A binder for this site on the OsmC family peroxiredoxin of a Schekmanbacteria bacterium has to cover a chemically mixed surface. Tyrosine rings, valines and a leucine lie among small polar side chains on the target's helices, with lysine and arginine at the rim, so nonpolar and charged groups have to be accommodated side by side. The structures and binding outcomes described here all came from prediction, and none was measured.

Target sequence: MEVKRRLAMKIIYNGKKEFTVNVRNHSFTVDQPVDNGGENKGPTPPEIFAASLGTCIGVYVASYCNTKGIKTEGLMFDVDWKFSEEHEKIEEISVKIFMPDESYKAREKAILRVAEHCLIHNTITGNPKIDLSINKKQEA

Starting design: NGEDEAAREEALQQSFIRFMHLADRQIMETGRLTEADILRILEQVLEGLPPEYRAEFRRQIYRLYGLN

The starting design, a 68-residue minibinder, met the target mainly through helix 1, with support from the end of helix 3. It served as the first lead, and each variant was built on and compared with the current lead. Edited residues always belong to the binder.

## Phe16 to Tyr, Arg63 to Thr

Phe16 to Tyr, combined with Arg63 to Thr, ranked far worse. In the lead, Phe16 on helix 1 lay against target Ser63, Tyr64, Thr67 and Val114, while Arg63 on helix 3 touched target Thr67 and hydrogen-bonded to the backbone of Asn66. The variant could not be placed reliably on the target. An added hydroxyl may have crowded the ring's site, or threonine may have been too short to replace arginine, but the two effects could not be separated.

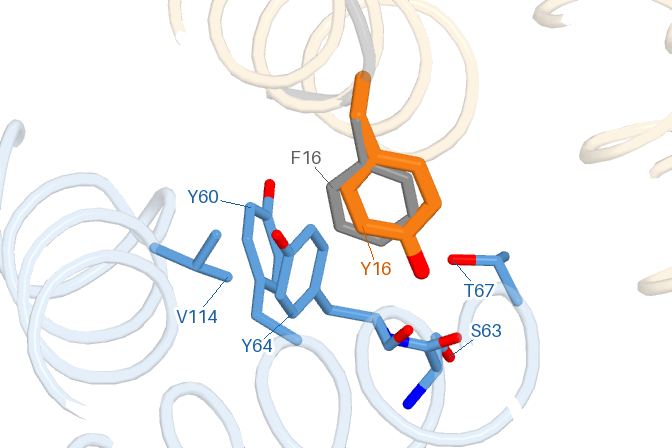
Phe16 to Tyr, overlaid on the earlier design's pose near target Tyr60, Ser63, Tyr64, Thr67 and Val114, with the old side chain gray, the new one orange and target residues blue. In every panel, a dashed line is a polar contact in that particular model; the text counts only contacts that most of the models share.

## Gln13 to Asp

With Gln13 changed to Asp, computed binding went up. The glutamine on helix 1 had rested against target Ala110, Arg113 and Val114. Aspartate instead contacted target Tyr64 and hydrogen-bonded to it, and binder Glu9 gained packing against target Arg107. A short carboxylate probably suited a spot that offered a tyrosine hydroxyl and nearby positive charge. This variant became the current lead.

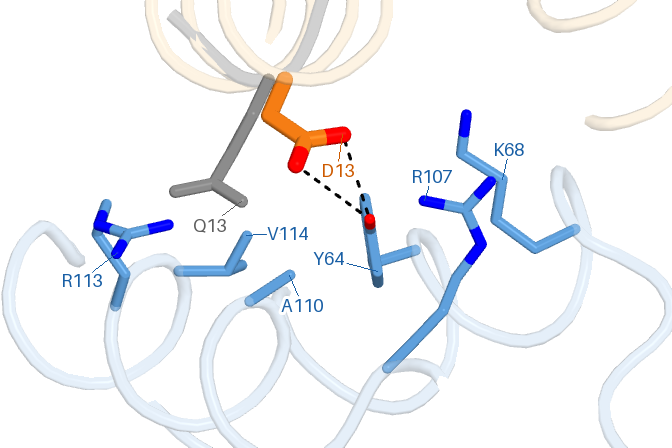
Gln13 to Asp among target Tyr64, Lys68, Arg107, Ala110, Arg113 and Val114.

## Phe16 to Met

The predicted effect of Phe16 to Met was strongly negative. Methionine kept only target Thr67, giving up Ser63, Tyr64 and Val114, and binder Met20 also lost touch with target Ser63. A narrow, flexible chain apparently could not fill the space spanned by the flat ring, despite being hydrophobic.

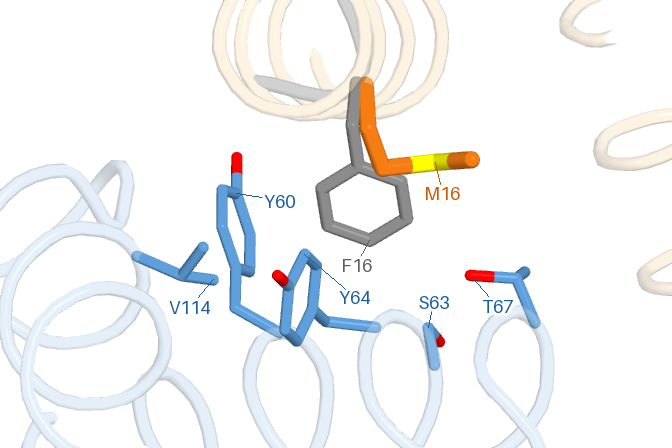
Phe16 to Met with target Tyr60, Ser63, Tyr64, Thr67 and Val114.

## Gln60 to Ser

Gln60 to Ser left the ranking about the same. Both side chains touched target Thr67 from helix 3, which suggested that glutamine's extra length and amide had added little. The lead kept Gln60.

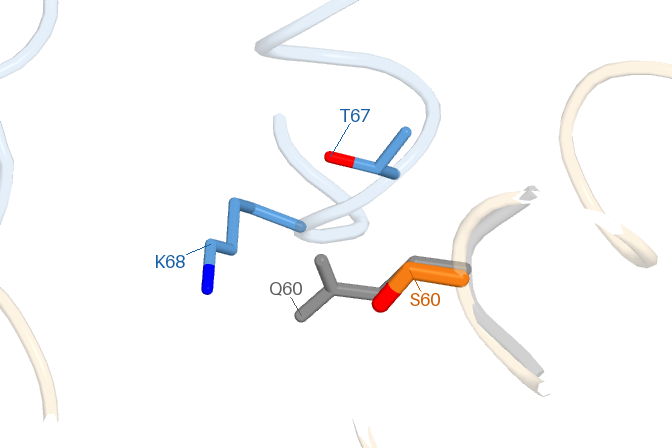
Gln60 to Ser beside target Thr67 and Lys68.

## Glu29 to Lys, Gln60 to Met

Computed binding held roughly steady when Glu29 to Lys was paired with Gln60 to Met. Position 29, at the end of helix 1, only grazed the target around Arg5 and Leu7 with either charge. Met60 kept target Thr67 and reached Lys68 as well, while binder Glu9 lost its packing on target Arg107. These shifts brought no net gain, and neither edit was kept.

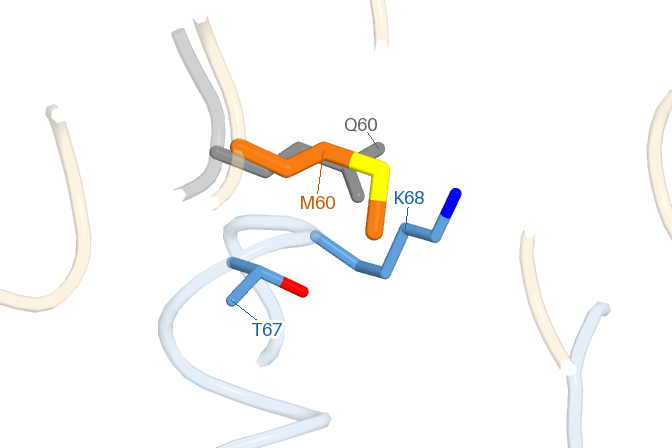
Gln60 to Met beside target Thr67 and Lys68.

## Phe16 to Leu

The modelled interface deteriorated with Phe16 to Leu. Of the ring's target partners, leucine retained only Tyr64. Binder Met20 no longer met target Ser63, and binder Glu9 stopped packing against target Arg107. The penalty was smaller than with methionine, but again an aliphatic side chain seemed unable to bridge the target's helices as phenylalanine had.

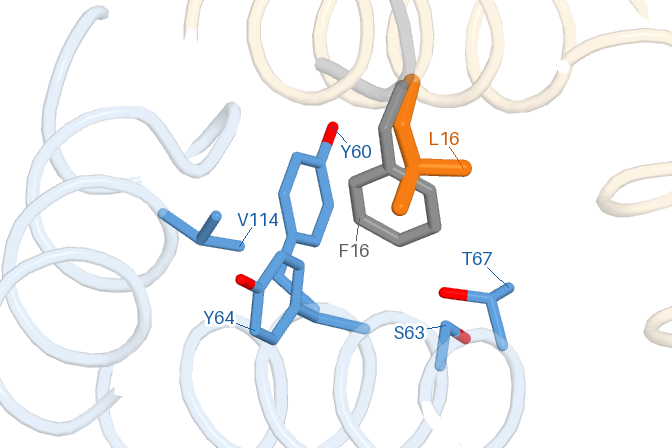
Phe16 to Leu with target Tyr60, Ser63, Tyr64, Thr67 and Val114.

## Asp24 to Ser, Leu64 to Ile

Asp24 to Ser together with Leu64 to Ile sent computed binding sharply down. Asp24 on helix 1 had hydrogen-bonded to target Tyr60 and lain against both it and Leu119, whereas serine hardly reached either. On helix 3, Ile64 held target Thr67 but lost Ser63. A new contact between binder Met20 and target Val59 did not compensate. Either the missing hydrogen bond or the altered branching could have been responsible.

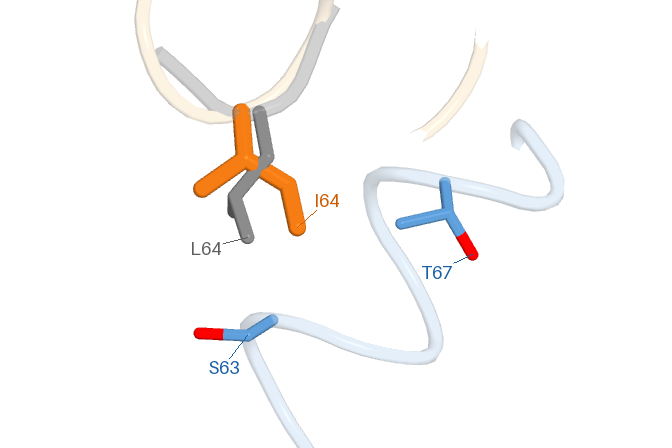
Leu64 to Ile next to target Ser63 and Thr67.

## Met28 to Leu, Gly31 to Glu

The variant carrying Met28 to Leu and Gly31 to Glu ranked worse. Leu28, late in helix 1, made firmer contact with target Leu7, and Glu31 in the following loop formed a salt bridge with target Arg5 and leaned on Arg24. Binder Glu10 also paired with target Arg113. However, binder Asp24 lost target Leu119, and binder Arg63 lost its hydrogen bond to the target's Asn66 backbone. The gains at the edge may have come at the expense of the central fit.

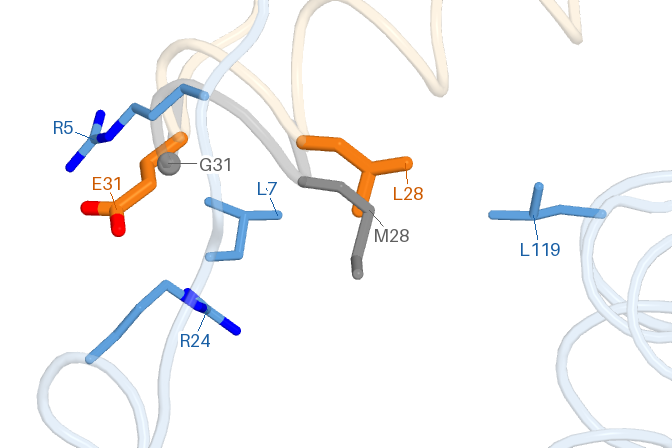
Met28 to Leu and Gly31 to Glu near target Arg5, Leu7, Arg24 and Leu119.

## His21 to Phe, Arg63 to Asn

For His21 to Phe with Arg63 to Asn, the predicted effect was negative. His21 on helix 1 had touched target Tyr60 and hydrogen-bonded to the backbone of His117, while phenylalanine met only Leu119. Asn63 lost arginine's hydrogen bond to the target backbone and found no stable partner. Binder Asp13 gained a salt bridge to target Arg113, but binder Glu9 lost its bridge to target Lys68 and its packing on Arg107, and binder Phe16 left target Thr67. The losses were widespread and could not be assigned to one edit.

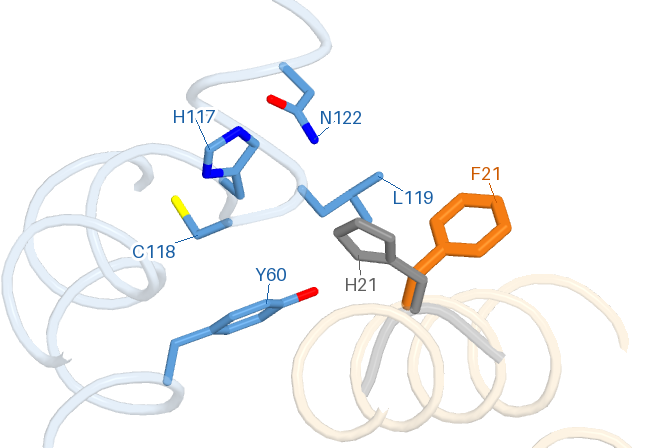
His21 to Phe with target Tyr60, His117, Cys118, Leu119 and Asn122.

## Ile27 to Gln, Glu29 to Arg

Ile27 to Gln plus Glu29 to Arg made the modelled interface deteriorate severely. Both positions, near the end of helix 1, only skimmed the target's N-terminal stretch before and after. Elsewhere, binder Glu10 gained a salt bridge with target Arg113, and binder Arg63 lost its bond to the target's Asn66 backbone. These small contact changes did not explain so large a drop.

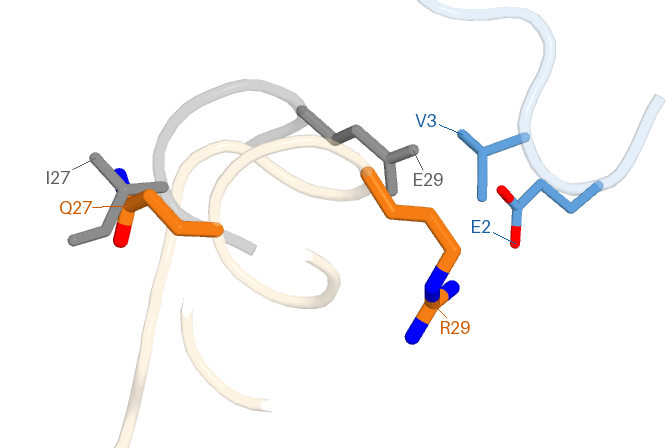
Ile27 to Gln and Glu29 to Arg near target Glu2 and Val3.

## Glu9 to Met

Glu9 to Met had essentially no predicted effect. Methionine, early in helix 1, still lay against target Arg107 but could not form glutamate's salt bridges to Lys68 and Arg107. Such rim salt bridges may be worth little because water competes for the charges. Glu9 stayed in the lead.

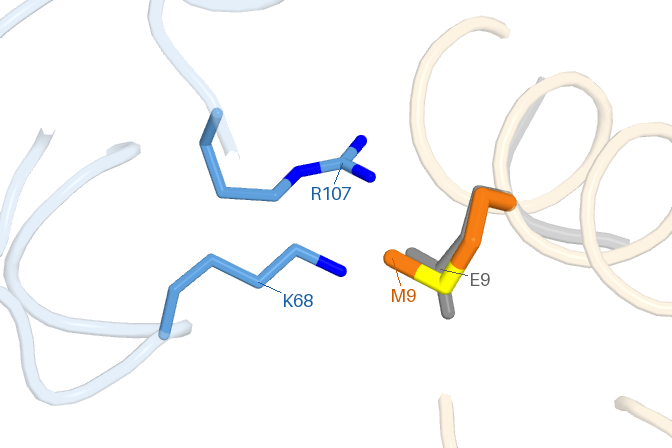
Glu9 to Met beside target Lys68 and Arg107.

## Leu33 to Phe, Gln60 to Glu

The modelled interface improved with Leu33 to Phe and Gln60 to Glu. Loop position 33 had no lasting target contact in either form. Glu60 kept target Thr67 and added packing and a salt bridge with Lys68, which binder Glu9 no longer bridged. Since serine and methionine at 60 had brought no gain, the negative charge was a plausible cause, though an effect of Phe33 on the binder's fold could not be excluded. Both edits passed into the current lead.

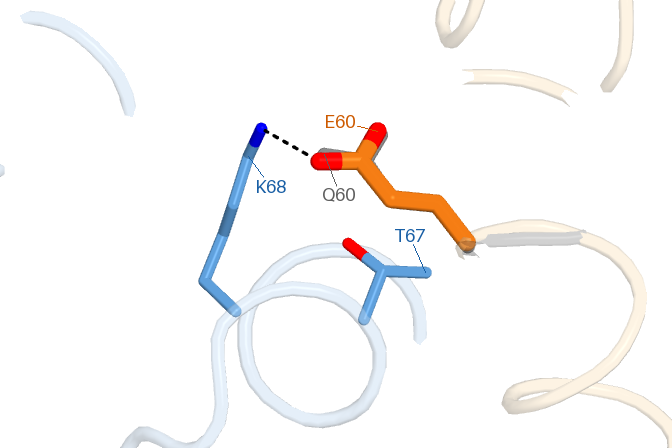
Gln60 to Glu beside target Thr67 and Lys68.

## Leu46 to Met

Changing Leu46 to Met hardly moved computed binding. Neither residue engaged the target from this position on helix 2, and the binder seemed to tolerate the hydrophobic swap. It was not carried forward.

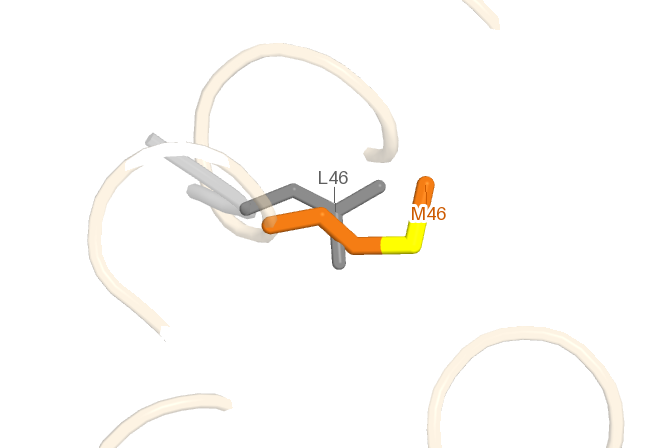
Leu46 to Met, with no target residue close enough to be drawn.

## Met20 to Glu, Arg63 to His

Met20 to Glu with Arg63 to His ranked far worse. Met20, in the middle of helix 1, had covered target Tyr60 and Ser63. In this lead, binder Arg63 rested on target Thr67 and hydrogen-bonded to its backbone. The variant had no trustworthy bound pose. Burying a carboxylate in place of methionine would be expected to cost binding, and histidine lacks arginine's reach, but neither edit was tested alone.

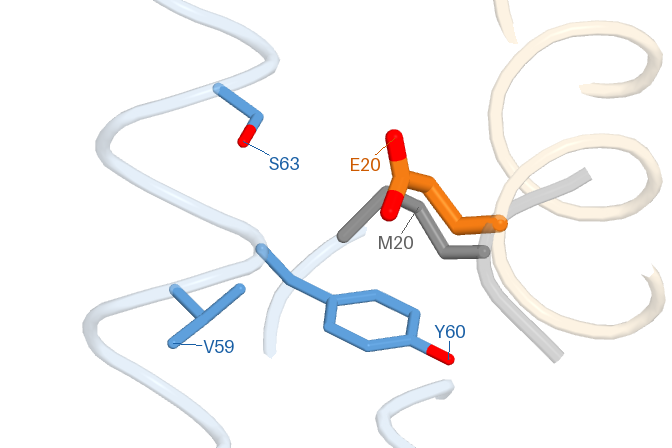
Met20 to Glu with target Val59, Tyr60 and Ser63.

## Gln26 to Arg, Leu46 to Met

The ranking was much the same after Gln26 to Arg and Leu46 to Met. Neither position, on helix 1 and helix 2 respectively, held a target contact before or after. Binder Asp13 picked up a salt bridge with target Lys68 without evident benefit, and the lead was unchanged.

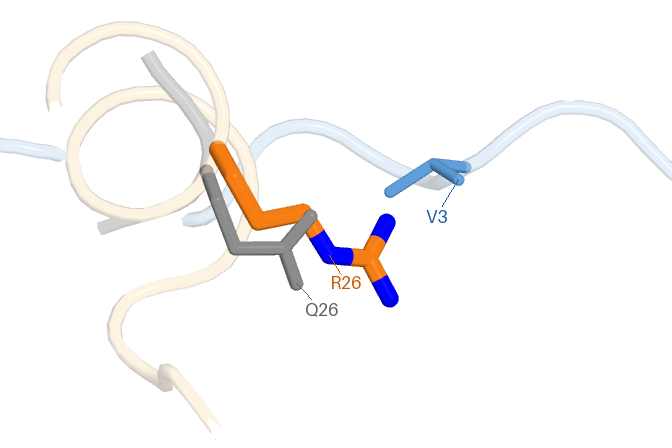
Gln26 to Arg near target Val3.

## Ala36 to Ser

The predicted effect of Ala36 to Ser was neutral. This helix 2 position lay away from the target, so the added hydroxyl had no partner there. The lead kept alanine.

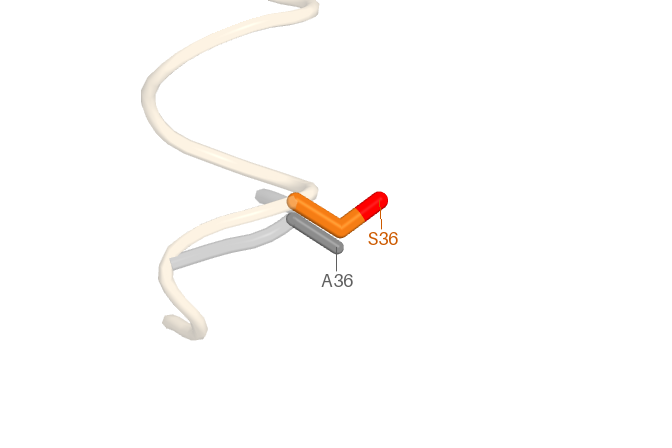
Ala36 to Ser, with no target residue within drawing range.

## Leu22 to Lys

With Leu22 changed to Lys, the modelled interface neither improved nor deteriorated appreciably. Although on helix 1, neither side chain made a persistent target contact, which probably explained why a charge was tolerated. The edit was not adopted.

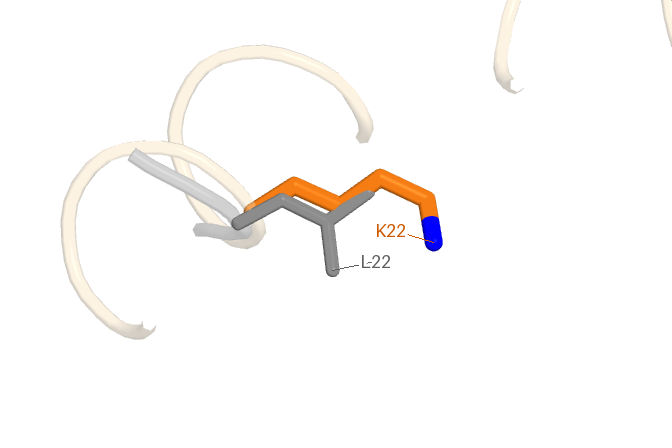
Leu22 to Lys, with no target residue near enough to show.

## Leu64 to Val

Computed binding went down with Leu64 to Val. Leucine had touched target Ser63 and Thr67, and valine reached only Thr67. Isoleucine had lost the same contact, suggesting that leucine's branching farther from the backbone let it extend across to the serine.

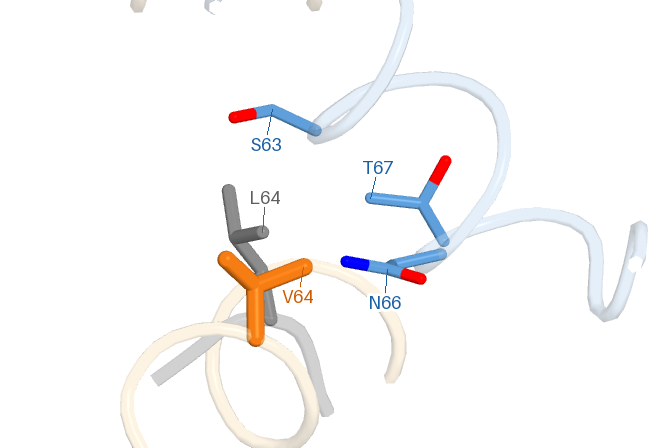
Leu64 to Val next to target Ser63, Asn66 and Thr67.

## His21 to Leu

His21 to Leu ranked about level with the current lead. Leucine gave up the hydrogen bond to the target's His117 backbone but kept Tyr60 and added Leu119. Nonpolar packing apparently could stand in for the polar bond. The lead retained His21.

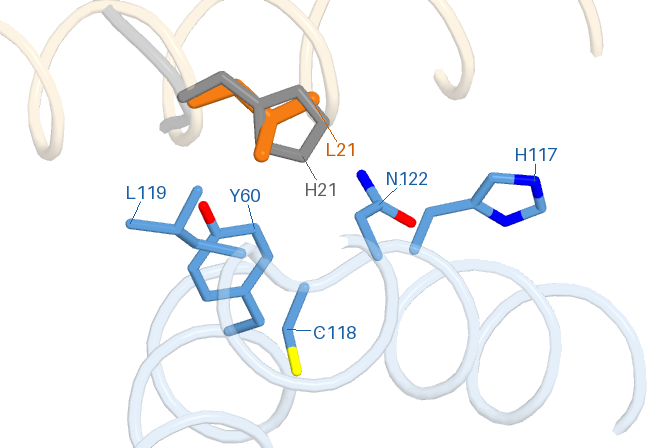
His21 to Leu with target Tyr60, His117, Cys118, Leu119 and Asn122.

## The final design

The best design overall carried Gln13 to Asp, Leu33 to Phe and Gln60 to Glu. It ranked far better than the start, and its interface was predicted with confidence.

Final sequence: NGEDEAAREEALDQSFIRFMHLADRQIMETGRFTEADILRILEQVLEGLPPEYRAEFRREIYRLYGLN

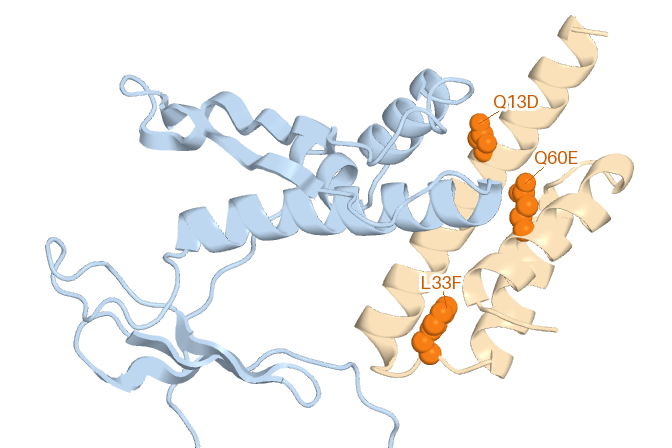
The final complex, with the target pale blue, the binder pale orange and side chains that differ from the start as orange spheres.

## What the target wants

The predictions favored a hydrophobic stripe on binder helix 1, with Phe16 against target Ser63, Tyr64, Thr67 and Val114, and Met20 over target Tyr60 and Ser63. Binder Ile17, never varied, covered target Val114 and His117. Position 21 accepted histidine or leucine, both touching target Tyr60. On helix 3, leucine was preferred at 64.

Around this core, the models favored acidic side chains. Binder Asp13 had the clearest support, hydrogen-bonding to target Tyr64 and, in the final design, forming salt bridges with Arg107 and Arg113. Binder Glu60 facing target Lys68 also looked useful, though it arrived together with Phe33. Binder Asp24 and Arg63 appeared worth keeping for their hydrogen bonds to target Tyr60 and the target backbone, since every variant that replaced either ranked worse, always alongside another edit.

The predictions argued against methionine or leucine at 16 and valine at 64, and, on evidence from paired edits, against tyrosine at 16, a charge at 20 and reworking positions 27, 28 and 31. The edits tried at 9, 22, 26, 36 and 46 made little difference, and extra salt bridges at the rim did not reliably raise computed binding.